Side-chain replacements in a nanobody directed at a bacterial DUF1653 domain-containing protein

Target sequence: MSDLITPGKYMHYKGNVYEVLGTAKHSETEEDLVLYFPAKTPGQLWVRPLAMFLEYIELNGEKTQRFKKIQ

Starting nanobody: QVQLQESGGGLVQAGGSLRLSCAVSGSISRIDVGGWYRQAPGKQREFVASIWSSGKINYRDSVKGRFTISRDNAKNTVYLQMNSLKPEDTAVYYCNAVEITYSGGVRADMYWGQGTQVTVSS

Here is the predicted structure of the unmutated complex.
């Protein structure tokens, strides 16, 4: 589970770059969560369910990863 | 309210070693994730290493085998041992601390140090 997301830079399909710290497990619900922050504004930390982070979206008729590791 | 104090930077010849320390103080209950990032002039800040309270450790590929991250929970301090240093490691190194709170939803608070300069001469 945690091996699916490694630290580094990820690009959102809209072009914004994020730093990913990795995944944590919610201590109550056991849900896997991705911790990340915008590369341009390192002071804000965001959290998103792992499944939502790994989603594919449709762009110009093609399935595209919502987030793609670039570094 | 939360202060991260880096120390241990400086000038070193290629092949040398440095040990960075990051002491965390203030209104933080625990360090769920401790980490080091670096930024060279004209470049983006980049991930170097992290250590999680679970014991999980990650490294940037280019430092794996040369750098070791560790933590001392009693001192609330995170360390980065840097061996076999190369001129490419020259950067300002920033420590990073994250506290995760699960009550009332999930909240993660992230804090940064002011940075310590590491310069590796050939």
């Amino acid at each position: 589970m945690s091996d699916l997301i490694t630290p580094g830079k990820y690009m959102h399909y809209k072009g914004n770059v994020y730093e990913v710290l990795g995944t944590a497990k919610h201590s109550e619900t056991e849900e896997d969560l991705v911790l990340y922050f915008p590369a341009k504004t390192p002071g804000q930390l965001w959290v998103r369910p792992l499944a939502m982070f790994l989603e594919y979206i449709e762009l110009n008729g093609e399935k595209t990863q919502r987030f793609k590791k670039i570094q | 309210q939360v202060q991260l104090q880096e120390s241990g930077g400086g000038l070193v010849q290629a092949g040398g070693s440095l040990r960075l320390s990051c002491a965390v103080s203030g209104s933080i209950s625990r360090i769920d994730v401790g980490g080091w990032y670096r930024q060279a002039p004209g470049k983006q800040r980049e991930f170097v290493a992290s250590i999680w309270s679970s014991g999980k450790i990650n490294y940037r590929d280019s430092v794996k085998g040369r750098f070791t991250i560790s933590r001392d929970n009693a001192k609330n301090t995170v360390y980065l041992q840097m061996n076999s240093l190369k001129p490419e490691d020259t950067a300002v190194y920033y420590c990073n601390a994250v506290e995760i709170t699960y009550s009332g939803g999930v909240r993660a608070d992230m804090y940064w140090g002011q940075g310590t300069q590491v310069t590796v001469s050939s």

The starting design lay across the target's strands and neighbouring loops, using CDR2, CDR3 and its framework. With each chain numbered sequentially, nanobody W52 covered target L21 to A24, while CDR3 reached target K25 to S27, L33, L35, F37, G43 and L45. The framework met target P7, K9, F37 and P42. All structures and effects on binding came from computation, and none was tested experimentally. Each variant was built on, and compared with, the best design up to that point, called the working design. All replacements were in the nanobody.

1. The first variant combined Y102->R and M110->E in CDR3. Y102 had touched target H26 and S27 and hydrogen-bonded to the K25 backbone; M110 had rested against target F37, G43 and L45. The pair was expected to hurt binding severely, and no reliable pose emerged. A charge beside nonpolar F37 and L45 was plausibly costly, although neither replacement was isolated.

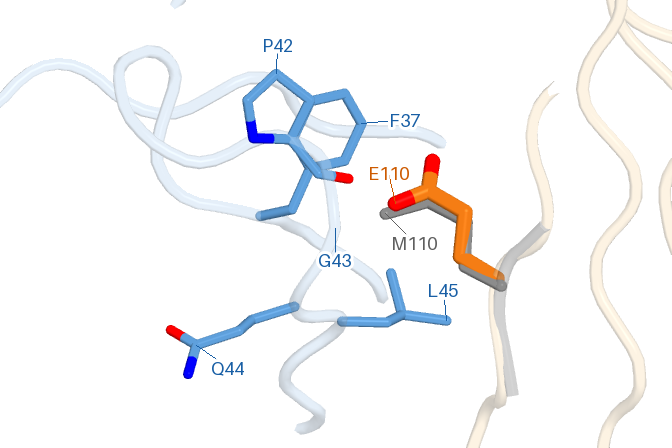
M110->E laid onto the earlier pose near target F37, G43 and L45, with the old side chain gray, the new one orange and target residues blue. Each close-up shows one of several predicted models, with close polar atoms joined by dashes; the text goes by what most predictions agree on, which may be fewer bonds.

2. K56->R, V98->I, Y102->I and V106->I were made together. On the target, K56 had bonded to the T23 backbone, V98 had touched L45, Y102 had met K25 to S27, and V106 had touched H26 and L33. This set was expected to hurt greatly. The complex could not be modelled with confidence, leaving the cause unresolved.

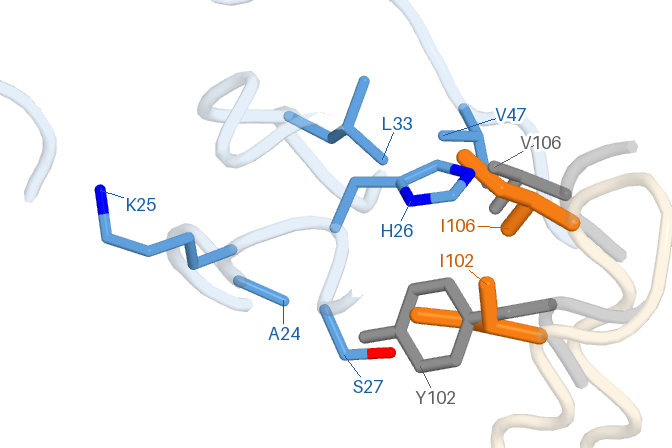
Y102->I and V106->I near target H26, S27 and L33.

3. N58->F changed a CDR2 residue lying against target P7. It was expected to help, and the variant became the working design. F58 kept the same partner, probably offering the proline ring a broader nonpolar face than asparagine had.

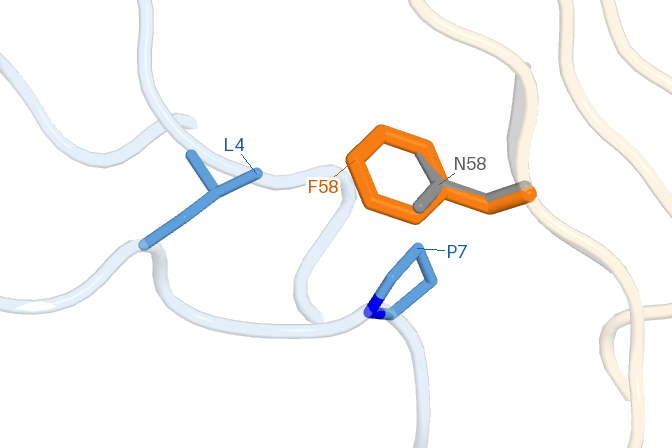
N58->F beside target L4 and P7.

4. I100->L and Y102->L altered the CDR3 residues touching target L35 and K25 to S27, respectively. Together they were expected to help, and both were carried forward. L100 still met L35, while L102 touched target A24 and hydrogen-bonded through its backbone to H26 and S27. Nanobody S103 reached target E28, and G104 bonded to H26 and E28, although V106 lost H26. The loop seemed to have settled more closely, but the credit could not be divided.

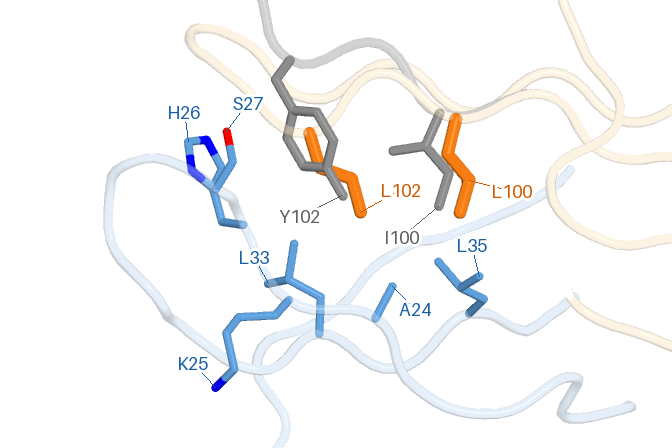
Y102->L and I100->L near target A24 to S27 and L35.

5. The next variant carried W52->I, L100->V, S103->N and G104->Y. On the target, W52 had covered L21 to T23 and L35, L100 had touched L35, S103 had touched E28, and G104 had bonded to H26 and E28. The combination was expected to hurt badly and gave no dependable pose. Smaller nonpolar side chains or the loss of a flexible glycine could each have contributed.

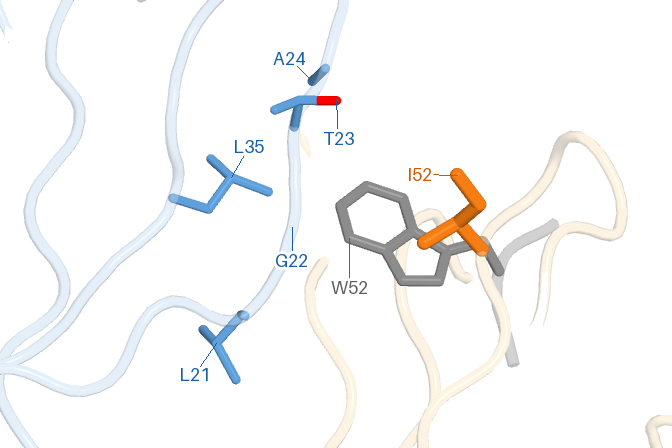
W52->I near target L21 to A24 and L35.

6. L102->V and S103->T changed the residues meeting target A24, H26, S27 and E28. They were expected to hurt. V102 touched only S27, T103 had no persistent partner, and G104 lost its bond to target H26, though V106 regained that residue. Two adjacent beta-branched residues may have disturbed this loop conformation.

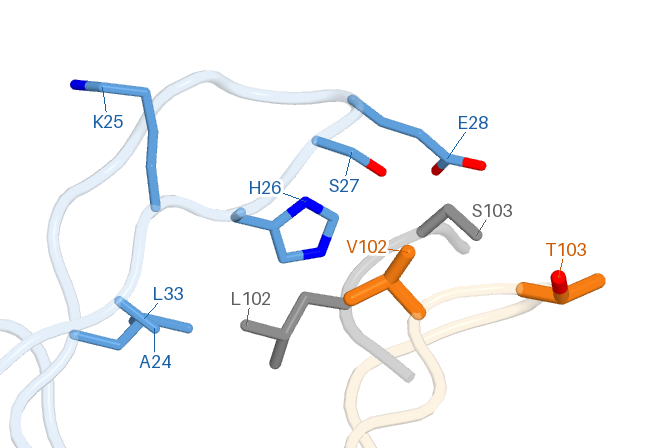
L102->V and S103->T near target A24 to E28.

7. S29->R altered a CDR1 residue with no lasting target contact. It was expected to make little difference and was not retained. R29 also stayed clear of the target, which probably explained the indifference.

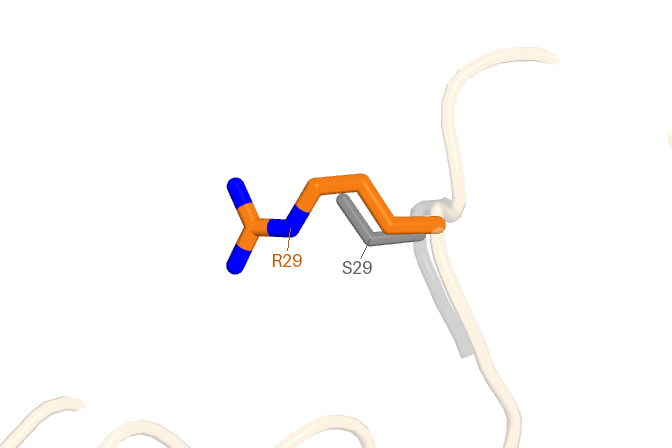
S29->R, with no target residue close enough to draw.

8. S103->P replaced the serine resting against target E28. This was expected to hurt substantially. P103 only grazed target S27 and E28, and neighbouring L102 lost its A24 contact and its bonds to S27. Proline restricts the backbone and lacks an amide hydrogen, so it probably distorted the loop.

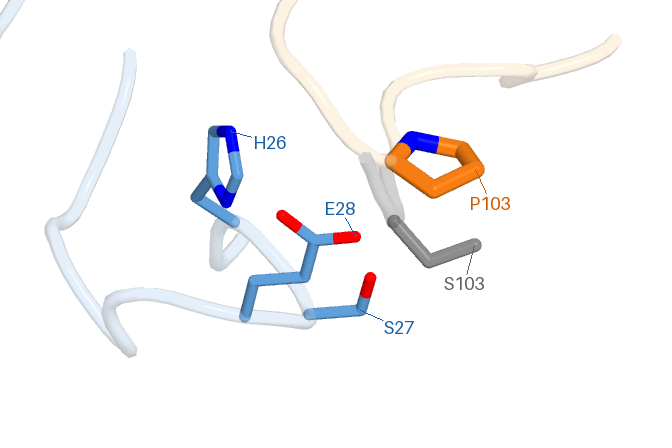
S103->P near target H26, S27 and E28.

9. S29->R, F58->Y, L102->F and M110->I were combined. S29 had no partner; on the target, F58 had touched P7, L102 had met A24, H26 and S27, and M110 had touched F37, Q44 and L45. The set was expected to help and became the working design. R29 remained free, Y58 kept P7, F102 lay against H26 and S27, and I110 met F37, G43 and L45. W52 gained target A24, while S103 and G104 lost their hold on the target. Better nonpolar fit may have outweighed the lost hydrogen bonds. No replacement could be credited individually, though S29->R had been neutral alone.

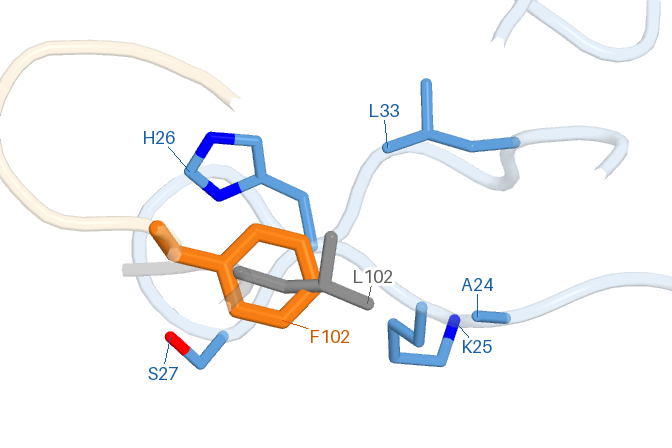
L102->F near target A24 to S27 and L33.

10. S103->V changed a residue that by then only brushed target E28. It was expected neither to help nor to hurt, and serine was kept. V103 made no consistent contact, suggesting that this side chain mattered little with F102 beside it.

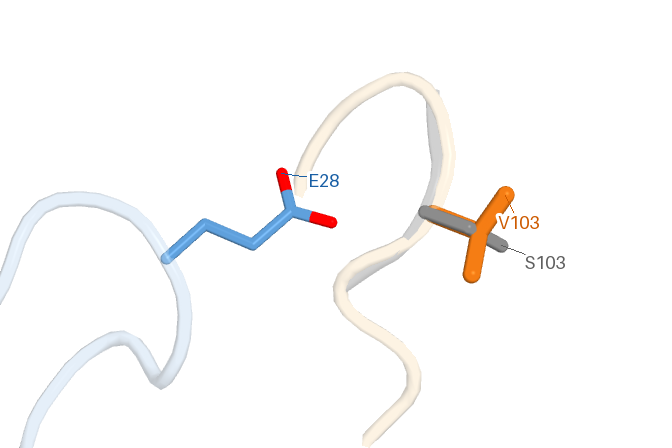
S103->V near target E28.

11. S50->F enlarged a CDR2 residue in marginal contact with target P7. It was expected to hurt considerably. F50 touched target P7 and L21, so the contacts did not explain the loss; the ring may have crowded the interface.

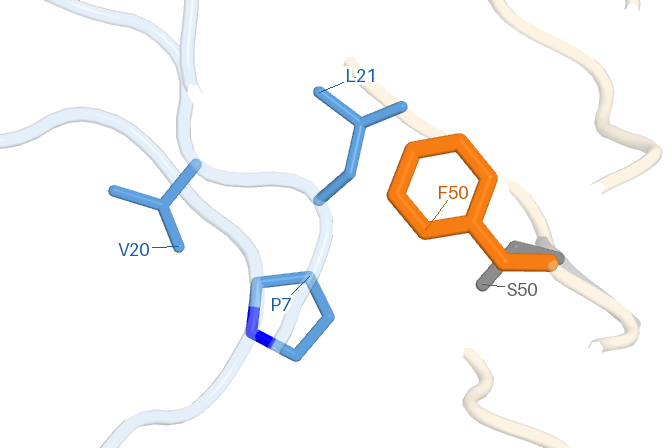
S50->F near target P7, V20 and L21.

12. K56->N and F102->Y changed the residues bonding to the target's T23 backbone and touching its H26 and S27, respectively. The two were expected to hurt. N56 lost contact, whereas Y102 kept both partners and bonded to the target's K25 backbone, and V106 regained H26. Asparagine may have been too short to reach T23, but its effect was not separated from the tyrosine's.

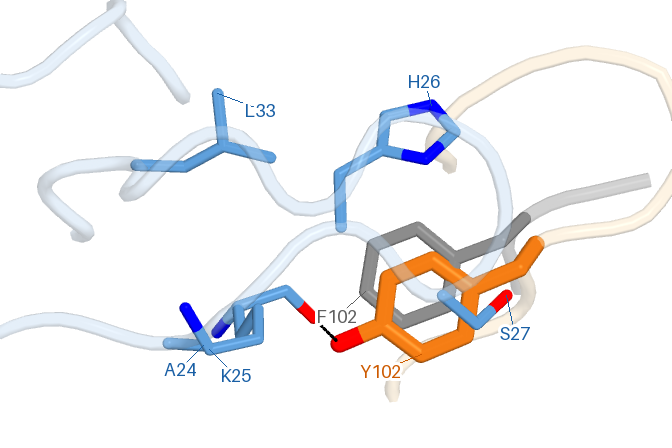
F102->Y near target K25, H26 and S27.

13. W52->Y and F102->T replaced the rings covering target L21 to A24 and L35, and target H26 and S27. They were expected to hurt sharply. Y52 bonded to the L21 and G22 backbone but lost A24 and L35; T102 touched H26 and bonded to S27. K56 added a bond to target T23, and V106 lost target L33. The new hydrogen bonds apparently did not compensate for reduced nonpolar coverage.

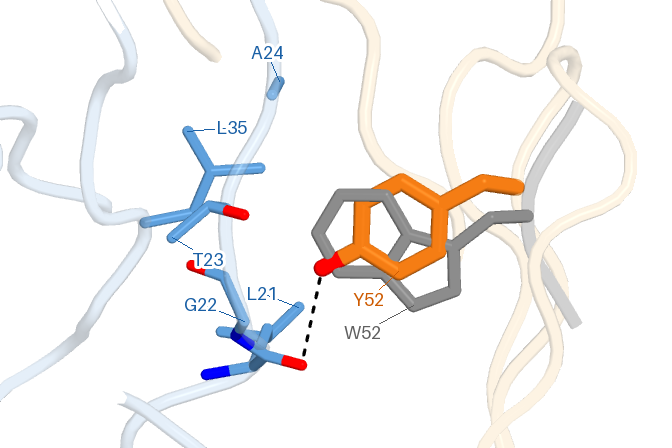
W52->Y near target L21 to A24 and L35.

14. Y58->R replaced the ring lying against target P7. This was expected to hurt markedly. R58 still touched P7 and formed a salt bridge with target D3. An exposed ion pair was probably worth less than an aromatic face against the proline.

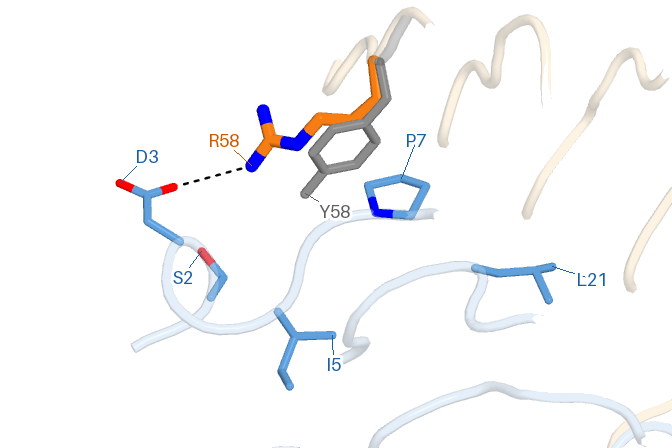
Y58->R near target D3 and P7.

15. F102->D changed the residue resting against target H26 and S27. It was expected to hurt heavily. D102 scarcely reached S27, and K56 lost its bond to the target's T23 backbone, although V106 regained H26. A short, charged side chain probably could not cover this surface and was costly to remove from water.

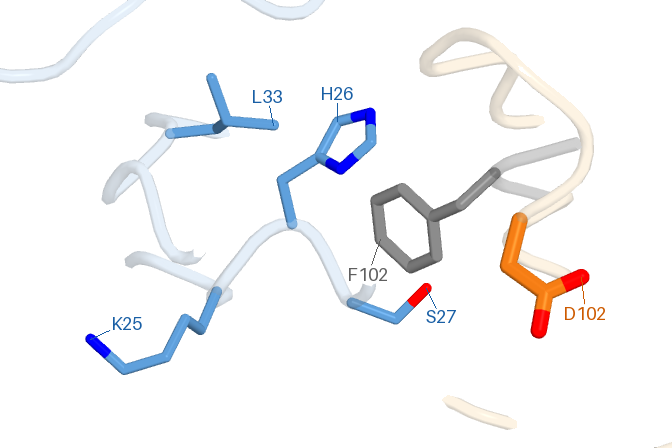
F102->D near target K25, H26 and S27.

16. S50->Y and A108->G altered residues that skimmed target P7 and touched target L45, respectively. The pair was expected to hurt severely, and no trustworthy pose was obtained. Crowding at position 50 would agree with variant 11, but the loss of alanine's methyl group could also have mattered.

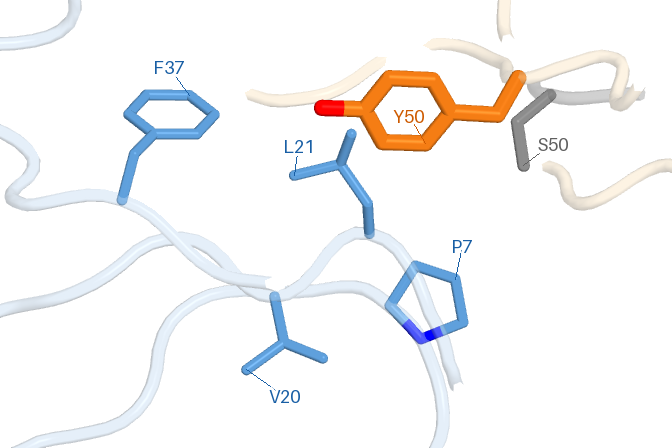
S50->Y near target P7, V20, L21 and F37.

Variant 9 was the best overall, differing from the start by S29->R, N58->Y, I100->L, Y102->F and M110->I. Its interface was modelled with confidence, and these replacements together were expected to help binding greatly.

Final nanobody: QVQLQESGGGLVQAGGSLRLSCAVSGSIRRIDVGGWYRQAPGKQREFVASIWSSGKIYYRDSVKGRFTISRDNAKNTVYLQMNSLKPEDTAVYYCNAVELTFSGGVRADIYWGQGTQVTVSS

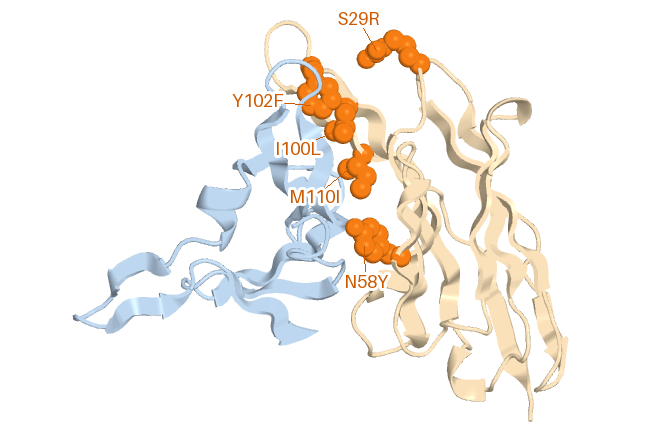
The final complex, with the target pale blue, the nanobody pale orange and side chains differing from the start as orange spheres.

Overall, the predictions favored broad, mostly nonpolar coverage of this target. The clearest preferences were an aromatic ring at nanobody position 58, against target P7, and a large nonpolar residue at 102, against target H26 and S27, where phenylalanine and leucine appeared in improved variants. Less directly, the results supported W52 over target L21 to A24, K56 reaching the T23 backbone, L100 against L35, and I110 against F37 and L45. Nanobody V98 and A108 also covered target L45, and V106 met target L33 and V47. The framework, including F47 against target P7 and W112 against target F37 and P42, was never varied.

The predictions argued against a bulky ring at nanobody position 50, arginine at 58, aspartate at 102 and proline at 103, with weaker evidence against a charge at 110 or a smaller residue at 52. An added hydrogen bond or salt bridge did not rescue variants that gave up aromatic coverage.